Substitutions in a nanobody against a Bacillota MGMT family protein

Target, an MGMT family protein: MEPKNPSEPSFAQRVEEALLQVPPGRVVTYGGLALLAGRPRAARAVGMLMARNPYGELLPCHRVVSASGELSSRSFRQEQARRLRAEGVEVVDFHVDLSRYGWDGRSRS

Starting nanobody (VHH): EVQLVESGGGTVQPGGSLRLSCEVSGTLFRIPSMGWDRQAPGKQRELVATIFSAGYTNYADSVKGRFAISRDKDKNTVYLEMNNLKPEDTAVYYCDVLQLDYARRERYRSWGQGTQVTVSS

Co-folded model of the target and the binder:
């Protein structure tokens, strides 16, 4: 069976690729990932991809927050806060200040 | 192994323009972003511009409106159009490429040898 290997990544792959670029100590919004992945109005689609999270160990899904800086779903937000704090991000009432911690477009080596 | 070859640097008067290019070749994984960093003497390397594979661009505040990054997807070549150059833009400019190896769960960041840009008053 020959594997499919298209020349262009899917939207889901582009979201994954963008998320993998967010460094420790920074956060990105669902809309920000949608923009980076080439569909700037697709924040809901990004949210659905993150909720399905087929494997979280490769993807730093804890670095994704809402447009207001609020952490994700109630079932994950305490763990998300713990992981962000371990990376030096200040989290207050499950909220992150995007002016301080919003990612500026690429990691540094 | 990957190779990055920068070109287009040189000496120019304030207000002048230069166009840098960087050709990426070799054994390549996915390249979700390409960009330019610079390093002035005695200073830390800083981000100048990034272009993502979907076309989004981002710039350092100090160059926004003066520099434009673009990419030729067919040739894995990234360009930096630099206009209205100032003495503080003097630096070695490095092509910057991020690669993702999904199979090994690894990220590889590579830089070129750099090209000198000098803006003399």

The site comprised helical target residues within Gln13–Gln21 and Leu35–Ala37, with loop residues around Pro6–Pro9, Pro54–Arg63 and Trp103–Ser109. Numbering runs sequentially along each chain, not by an antibody scheme, and every substitution was in the binder. All structures and binding changes here were computed, and none was observed experimentally.

1. The first step changed Thr50 to Trp and Phe52 to Ser in CDR2, and Asp96 to Glu in CDR3. The starting design had no reliable placement, so their contacts were unknown. Following these substitutions, the binder was predicted to bind more weakly. It still lacked a settled pose, leaving no contacts to explain the loss.

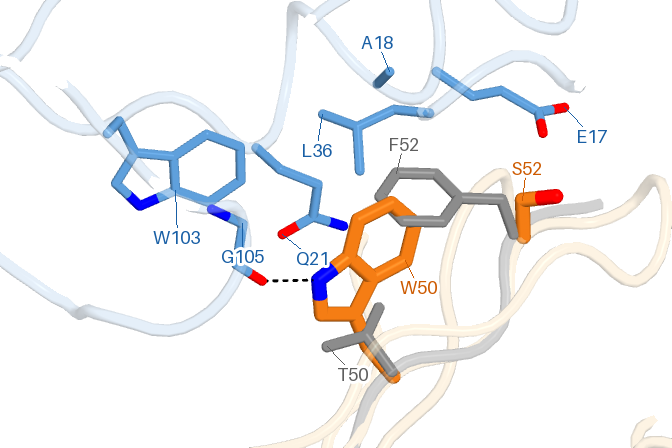
Thr50 to Trp and Phe52 to Ser near target Glu17, Gln21 and Trp103, the old binder laid onto the new pose, with old side chains gray, new ones orange and target residues blue. The close-ups each come from a single predicted structure, whose polar contacts are dashed; a bond that most other predictions lack is treated as absent in the text.

2. Ile31 to Lys in CDR1 and Tyr102 to Arg in CDR3 were tried on the still unplaced starting design. The pair was predicted to be highly favorable and became the running best. A defined pose emerged: Lys31 formed a salt bridge with target Glu8, while Arg102 formed one with target Glu16 and both hydrogen-bonded to and lay against target Tyr55. Two cations meeting separate carboxylates probably fixed the orientation, though their shares could not be separated.

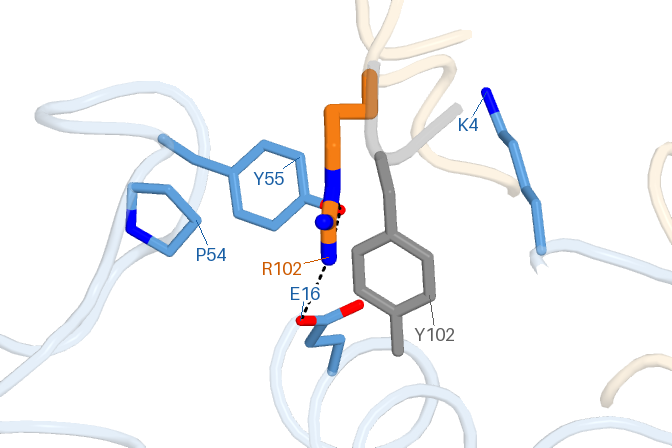
Tyr102 to Arg beside target Glu16 and Tyr55, the old binder laid onto the new pose.

3. Leu28 to Ile altered a CDR1 residue without lasting contacts, and Arg107 to Phe a CDR3 residue resting on target Leu20. The substitutions were expected to weaken binding greatly. Ile28 stayed free and Phe107 reached target Leu20 and Leu58, but binder Phe29 and Ser33 lost contacts with target Glu17, and binder Leu100 left target Leu58. The ring may have won its hydrophobic contact at its neighbors' expense.

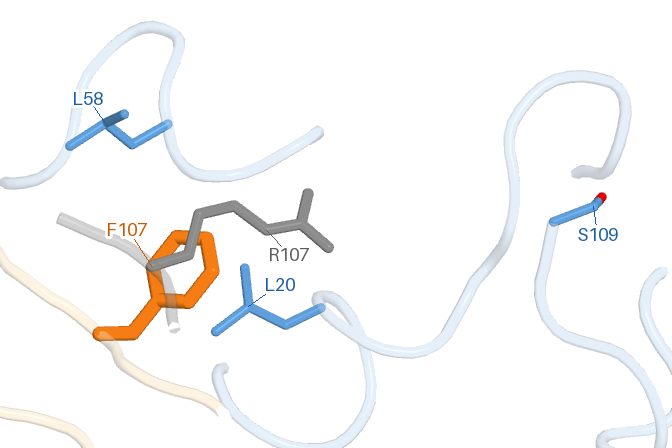
Arg107 to Phe beside target Leu20 and Leu58.

4. This step combined Ser53 to Ile, Leu98 to Ile and Arg105 to Asp. Ser53 had touched target Arg14 and hydrogen-bonded to Glu17, Leu98 had contacted target Leu20, and Arg105 had bonded to the target's Pro54 backbone. As a result, predicted affinity fell sharply. No dependable pose remained, perhaps because neither Ile53 nor Asp105 could replace the side-chain hydrogen-bond donor removed.

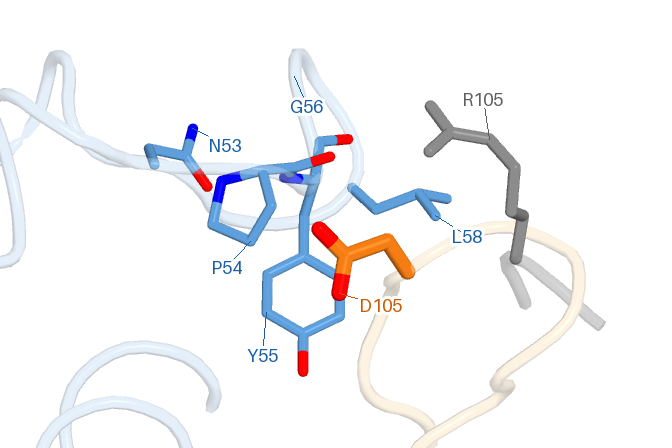
Arg105 to Asp near target Pro54 and Tyr55, laid onto the earlier pose.

5. Lys31 to Arg, Ser53 to Asn and Glu106 to Val replaced residues that had, respectively, paired with target Glu8, contacted target Arg14 and Glu17, and grazed target Leu58. Afterward, the binder was predicted to bind far more weakly. Its placement became uncertain. Arg preserved the charge, so suspicion fell more on the larger Asn53 or on Val106.

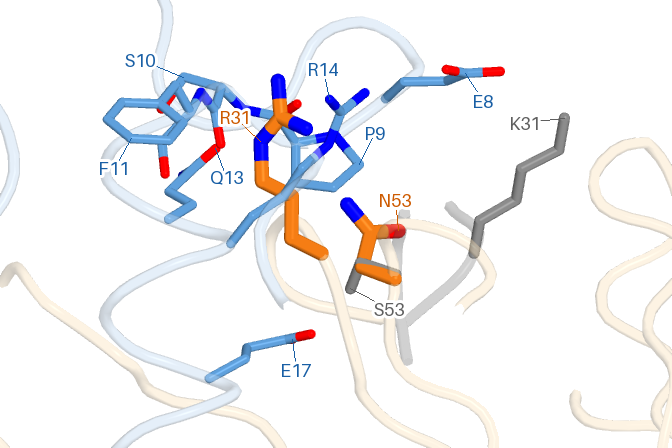
Ser53 to Asn and Lys31 to Arg near target Glu8, Arg14 and Glu17, laid onto the earlier pose.

6. The substitutions were Leu28 to Arg, Pro32 to Gly, Ser53 to Arg and Arg109 to Lys. Leu28 had been free, Pro32 had brushed target Glu17, Ser53 had bonded to it, and Arg109 had sat near target Arg108. The set was computed to be strongly unfavorable. The pose dissolved; glycine may have loosened CDR1, and Arg53 may have crowded target Arg14.

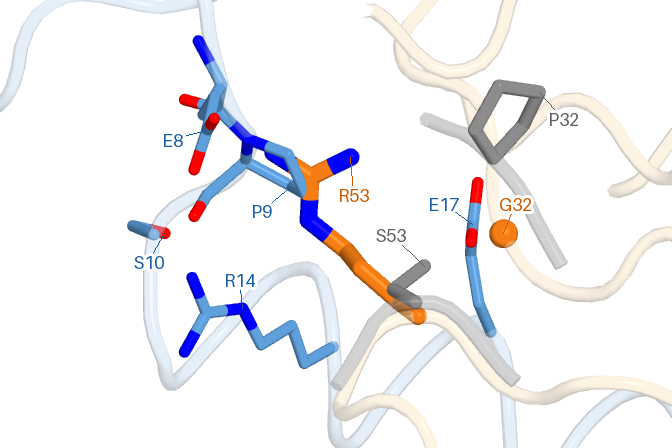
Ser53 to Arg and Pro32 to Gly near target Arg14 and Glu17, laid onto the earlier pose.

7. Gly35 to Ala in CDR1 accompanied Phe52 to Tyr, Ala54 to Ser and Tyr59 to Asn in CDR2. Gly35 had skimmed target Arg108 and Tyr59 target Arg106; Phe52 had lain against target Ala18, Gln21, Leu36 and Trp103, and Ala54 against target Ala37. The combination was expected to improve binding and became the running best. Ser54 added a hydrogen bond to the target's Leu36 backbone, and the Asn59 backbone bonded to target Arg106. Tyr52 kept only target Ala18 and Leu36, and Ala35 remained peripheral. The added hydrogen bonds plausibly outweighed the reduced ring contact.

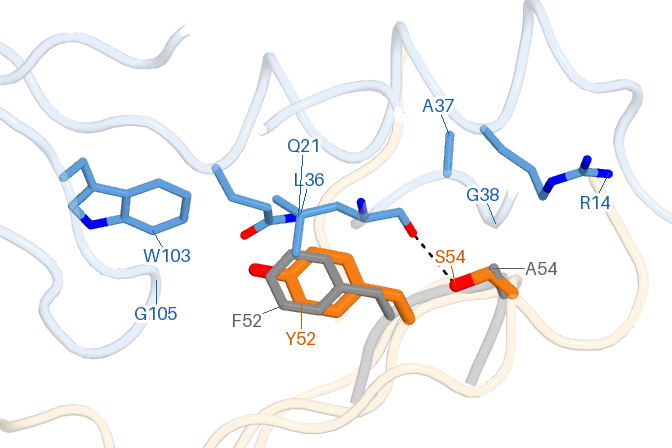
Phe52 to Tyr and Ala54 to Ser near target Gln21, Leu36 and Ala37.

8. Thr27 to Asn and Lys31 to Arg were combined with Leu100 to Trp and Arg102 to Trp. Thr27 had been free, Lys31 had paired with target Glu8, Leu100 and Arg102 had touched target Tyr55, and Arg102 had also paired with target Glu16. With these substitutions, modelled affinity dropped steeply. Arg31 kept its salt bridge, but Trp102 could only lie against target Glu16 and Tyr55, and Trp100 moved to target Leu20. The pose shifted, and binder Ser33 and Ser53 lost their bonds to target Glu17, suggesting that the indoles displaced a polar network.

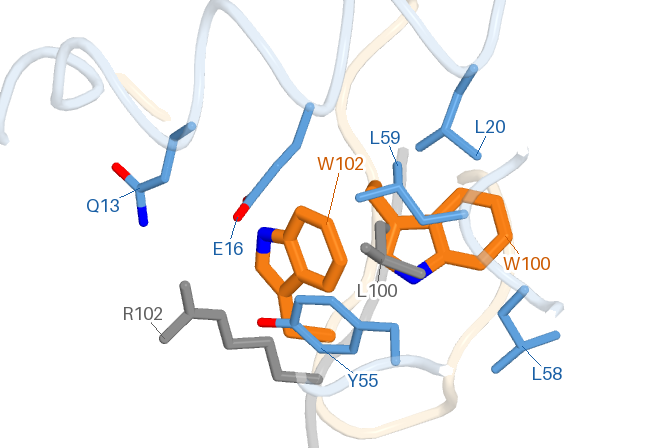
Arg102 to Trp and Leu100 to Trp near target Glu16, Leu20 and Tyr55.

9. Ser53 to Lys, Ser54 to Val and Asn59 to Ser replaced the CDR2 residues hydrogen-bonded to target Glu17, Leu36 and Arg106, respectively. The resulting binder was predicted to bind much more weakly. Lys53 reached target Glu8, Pro9 and Arg14, Val54 met target Gly38, and Ser59 only brushed target Arg106. A new salt bridge to Glu8 apparently could not repay the lost hydrogen bonds.

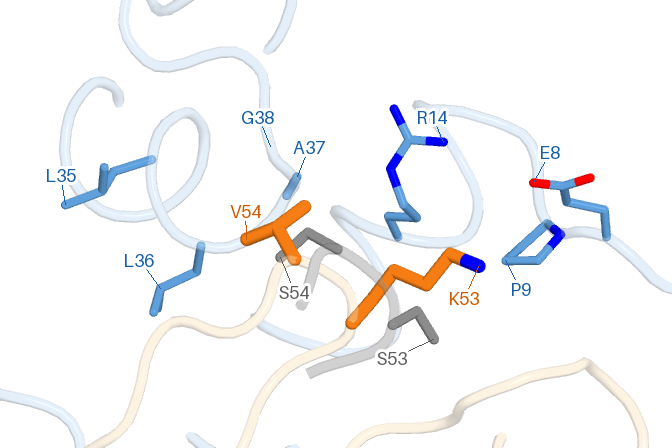
Ser54 to Val and Ser53 to Lys near target Glu8, Arg14 and Leu36.

10. Gly26 to Leu and Thr27 to Leu, at noncontacting positions, joined Tyr52 to Ile and Arg109 to Glu. Tyr52 had covered target Ala18 and Leu36, and Arg109 had neighbored target Arg108. The prediction for this group was very unfavorable. No pose was trustworthy, even with the like-charge pairing removed. Branched Ile52 may have been a poor replacement for a flat ring.

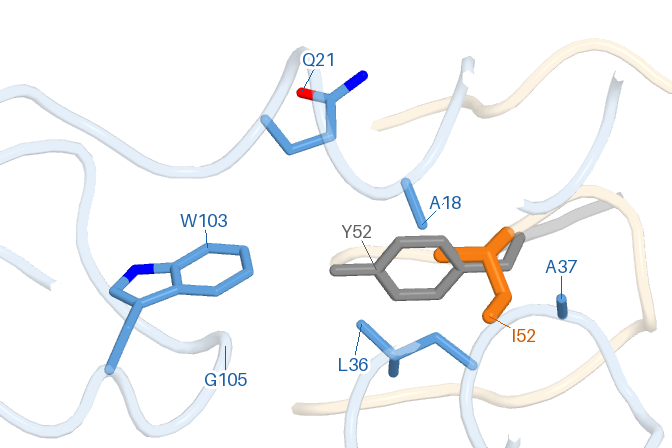
Tyr52 to Ile near target Ala18 and Leu36, laid onto the earlier pose.

11. Tyr52 to Phe, Asn59 to Tyr and Arg102 to Tyr restored starting residues, alongside Tyr56 to Phe. Both tyrosines had touched target Leu36, Asn59 had bonded to target Arg106, and Arg102 had engaged target Glu16 and Tyr55. These substitutions were expected to weaken binding. In a shifted pose, Phe52 regained target Gln21 and Trp103, and Phe56 retained target Leu35 and Leu36. Positions 59 and 102 lost their polar bonds, which likely mattered more.

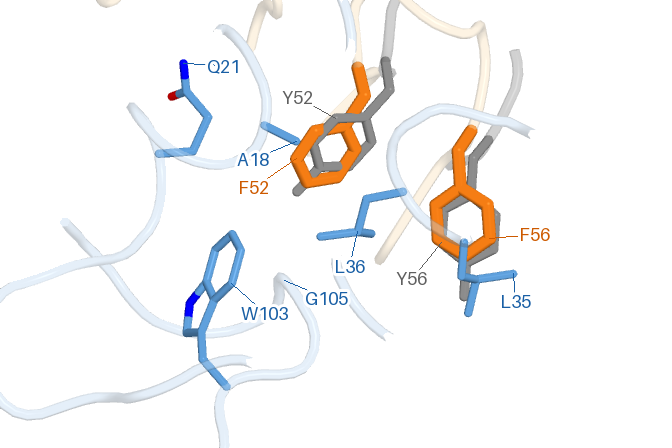
Tyr52 to Phe and Tyr56 to Phe near target Leu35, Leu36 and Trp103.

12. Gln99 to Val and Arg109 to Asp changed CDR3 residues lying at the edge of target Leu20 and near target Arg108, respectively. Predicted affinity decreased greatly as a result. The binder had no clear placement, although Asp might have complemented Arg108. The earlier contacts did not explain this.

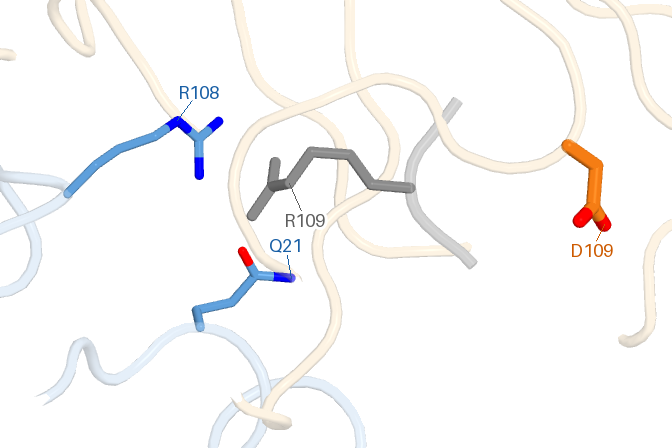
Arg109 to Asp near target Gln21 and Arg108, laid onto the earlier pose.

13. Leu28 to Phe and Ala103 to Arg altered noncontacting residues, while Ser33 to Thr altered one that held target Glu17 through backbone and side chain. Following this step, the binder was predicted to bind more strongly and became the running best. Thr33 preserved those bonds and also touched target Gln21, Phe28 grazed target Pro6, and Arg103 stayed free. Binder Arg109 gained a bond to the target's Ser109 backbone. Threonine perhaps helped by adding a methyl while keeping the hydroxyl, but it was not tested alone.

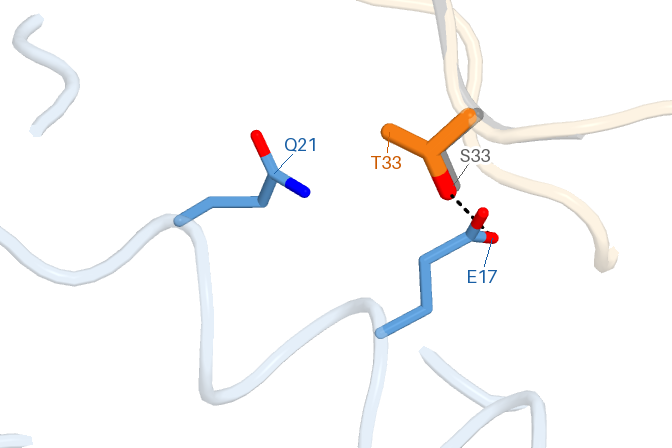
Ser33 to Thr beside target Glu17 and Gln21.

14. Pro32 to Tyr replaced a residue skimming target Glu17, and Asn58 to Val one bonded to the target's Asp104 backbone and touching Gly105. The pair was computed to be highly unfavorable. Neither new residue held a contact, the pose moved, and binder Phe29 and Arg30 lost interactions. Proline may have been shaping CDR1, and valine lacked asparagine's hydrogen-bonding amide.

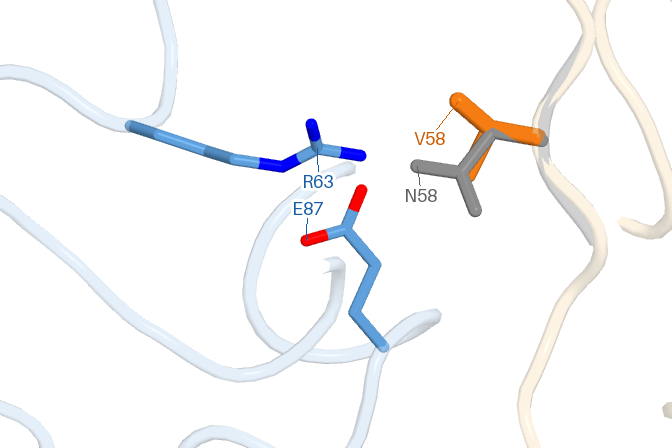
Asn58 to Val with target Arg63 and Glu87, the old binder laid onto the new pose.

15. Arg30 to Glu, Gln99 to Lys and Arg109 to His were tried together. Arg30 had paired with target Glu8 and contacted Pro6 and Ser7, Gln99 now bonded to target Glu17, and Arg109 to target Ser109. The step was expected to weaken binding substantially. Glu30 faced target Glu8 with like charge, while Lys99 and His109 made only glancing contacts. Turning attraction into repulsion probably contributed.

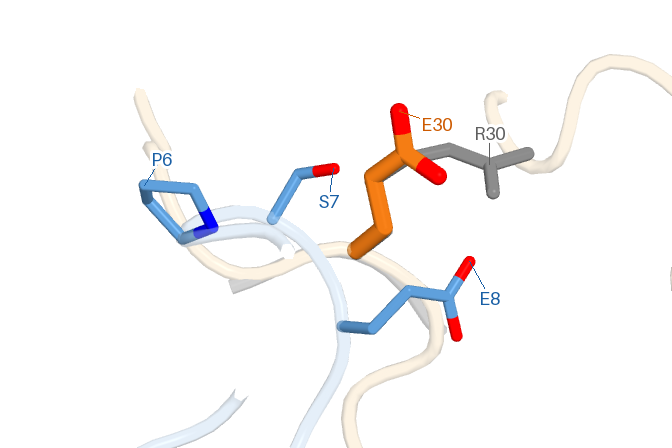
Arg30 to Glu beside target Pro6, Ser7 and Glu8.

16. Arg102 to Lys and Arg105 to Pro replaced residues that both touched target Tyr55 and bonded to target Glu16 and Pro54, respectively. Computed affinity fell markedly in consequence. The pose became unreliable, possibly because proline both removed a donor and constrained the CDR3 backbone.

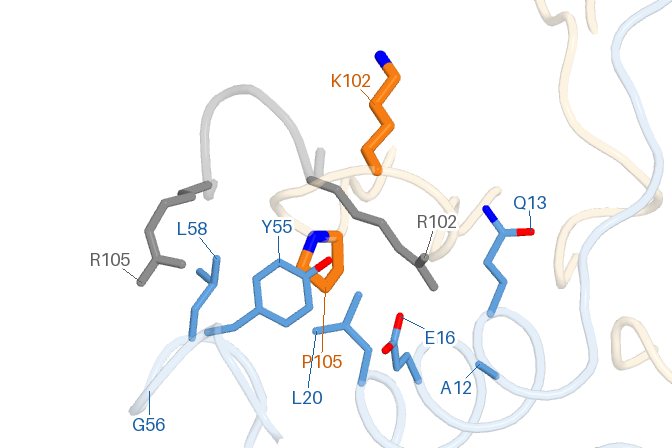
Arg105 to Pro and Arg102 to Lys near target Glu16 and Tyr55, laid onto the earlier pose.

17. Phe29 to Tyr changed a ring lying on target Pro9, Gln13 and Glu17. Arg107 to Tyr changed a residue touching target Leu20 and Leu58 and bonded to the latter's backbone, near target Arg63. With both, the binder was predicted to bind more weakly. Tyr29 gained a bond to target Glu17 but left Gln13, and Tyr107 kept both leucines but lost the backbone bond. Arginine may have suited this spot by offering both a greasy stem and a donor.

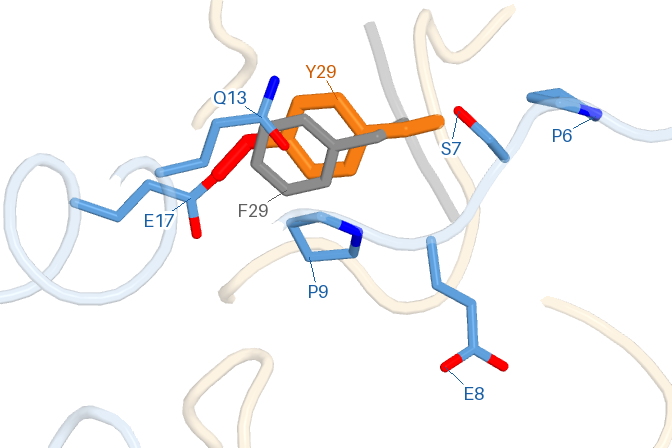
Phe29 to Tyr near target Pro9, Gln13 and Glu17.

18. Tyr52 to Arg and Ser53 to Gln replaced the CDR2 residues contacting target Ala18 and Leu36, and target Arg14 and Glu17, respectively. The predicted effect was strongly unfavorable. No stable placement was found. A charge probably suited the nonpolar patch poorly, and glutamine may have been too long to replace serine.

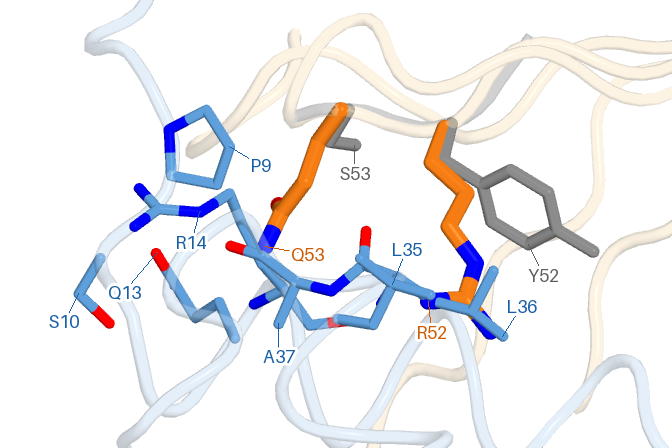
Tyr52 to Arg and Ser53 to Gln near target Arg14 and Leu36, laid onto the earlier pose.

19. Leu98 to Phe and Arg102 to Lys changed residues contacting target Leu20, and target Glu16 and Tyr55, respectively. The substitutions were expected to weaken binding. Phe98 moved to target Gln21 and Arg108, and binder Thr33 lost part of its hold on target Glu17. Lys102 kept the salt bridge but lost target Tyr55, suggesting that arginine's flat guanidinium supplied more than charge.

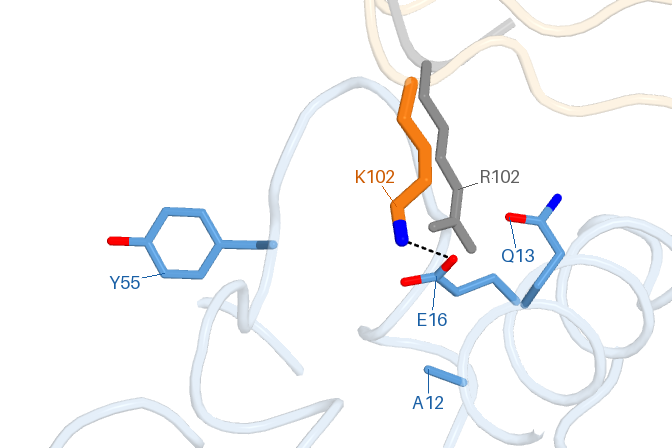
Arg102 to Lys near target Glu16 and Tyr55.

The overall best design carried the substitutions of steps 2, 7 and 13. It had a confidently modelled interface and was predicted to bind far better than the start.

Final nanobody: EVQLVESGGGTVQPGGSLRLSCEVSGTFFRKPTMAWDRQAPGKQRELVATIYSSGYTNNADSVKGRFAISRDKDKNTVYLEMNNLKPEDTAVYYCDVLQLDRRRRERYRSWGQGTQVTVSS

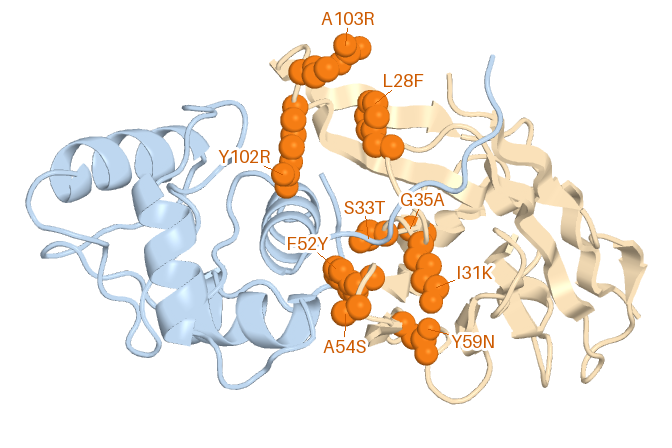
The final complex, with the target pale blue, the binder pale orange and side chains that differ from the start as orange spheres.

The predictions favored a binder that met the target's glutamates with cations and hydrogen-bond donors: Arg30 and Lys31 for target Glu8, Arg102 for target Glu16 and Tyr55, and Thr33, Ser53 and Gln99 for target Glu17. Binder Phe29 covered target Pro9, rings at 52 and 56 covered target Leu36, and Leu98, Leu100 and Arg107 met target Leu20 or Leu58. Binder Ser54, Asn58, Arg105 and Arg107 bonded to the target's backbone, while Asp61 and Asp96 paired with target Arg106 and Arg108.

The predictions disfavored designs with an acid at binder position 30, a residue larger than serine at 53, a nonaromatic residue at 52, added rings at 98, 100 or 107, or replacements for Pro32, Arg102, Arg105 or Arg109. Because substitutions always came in groups, these preferences remained inferences.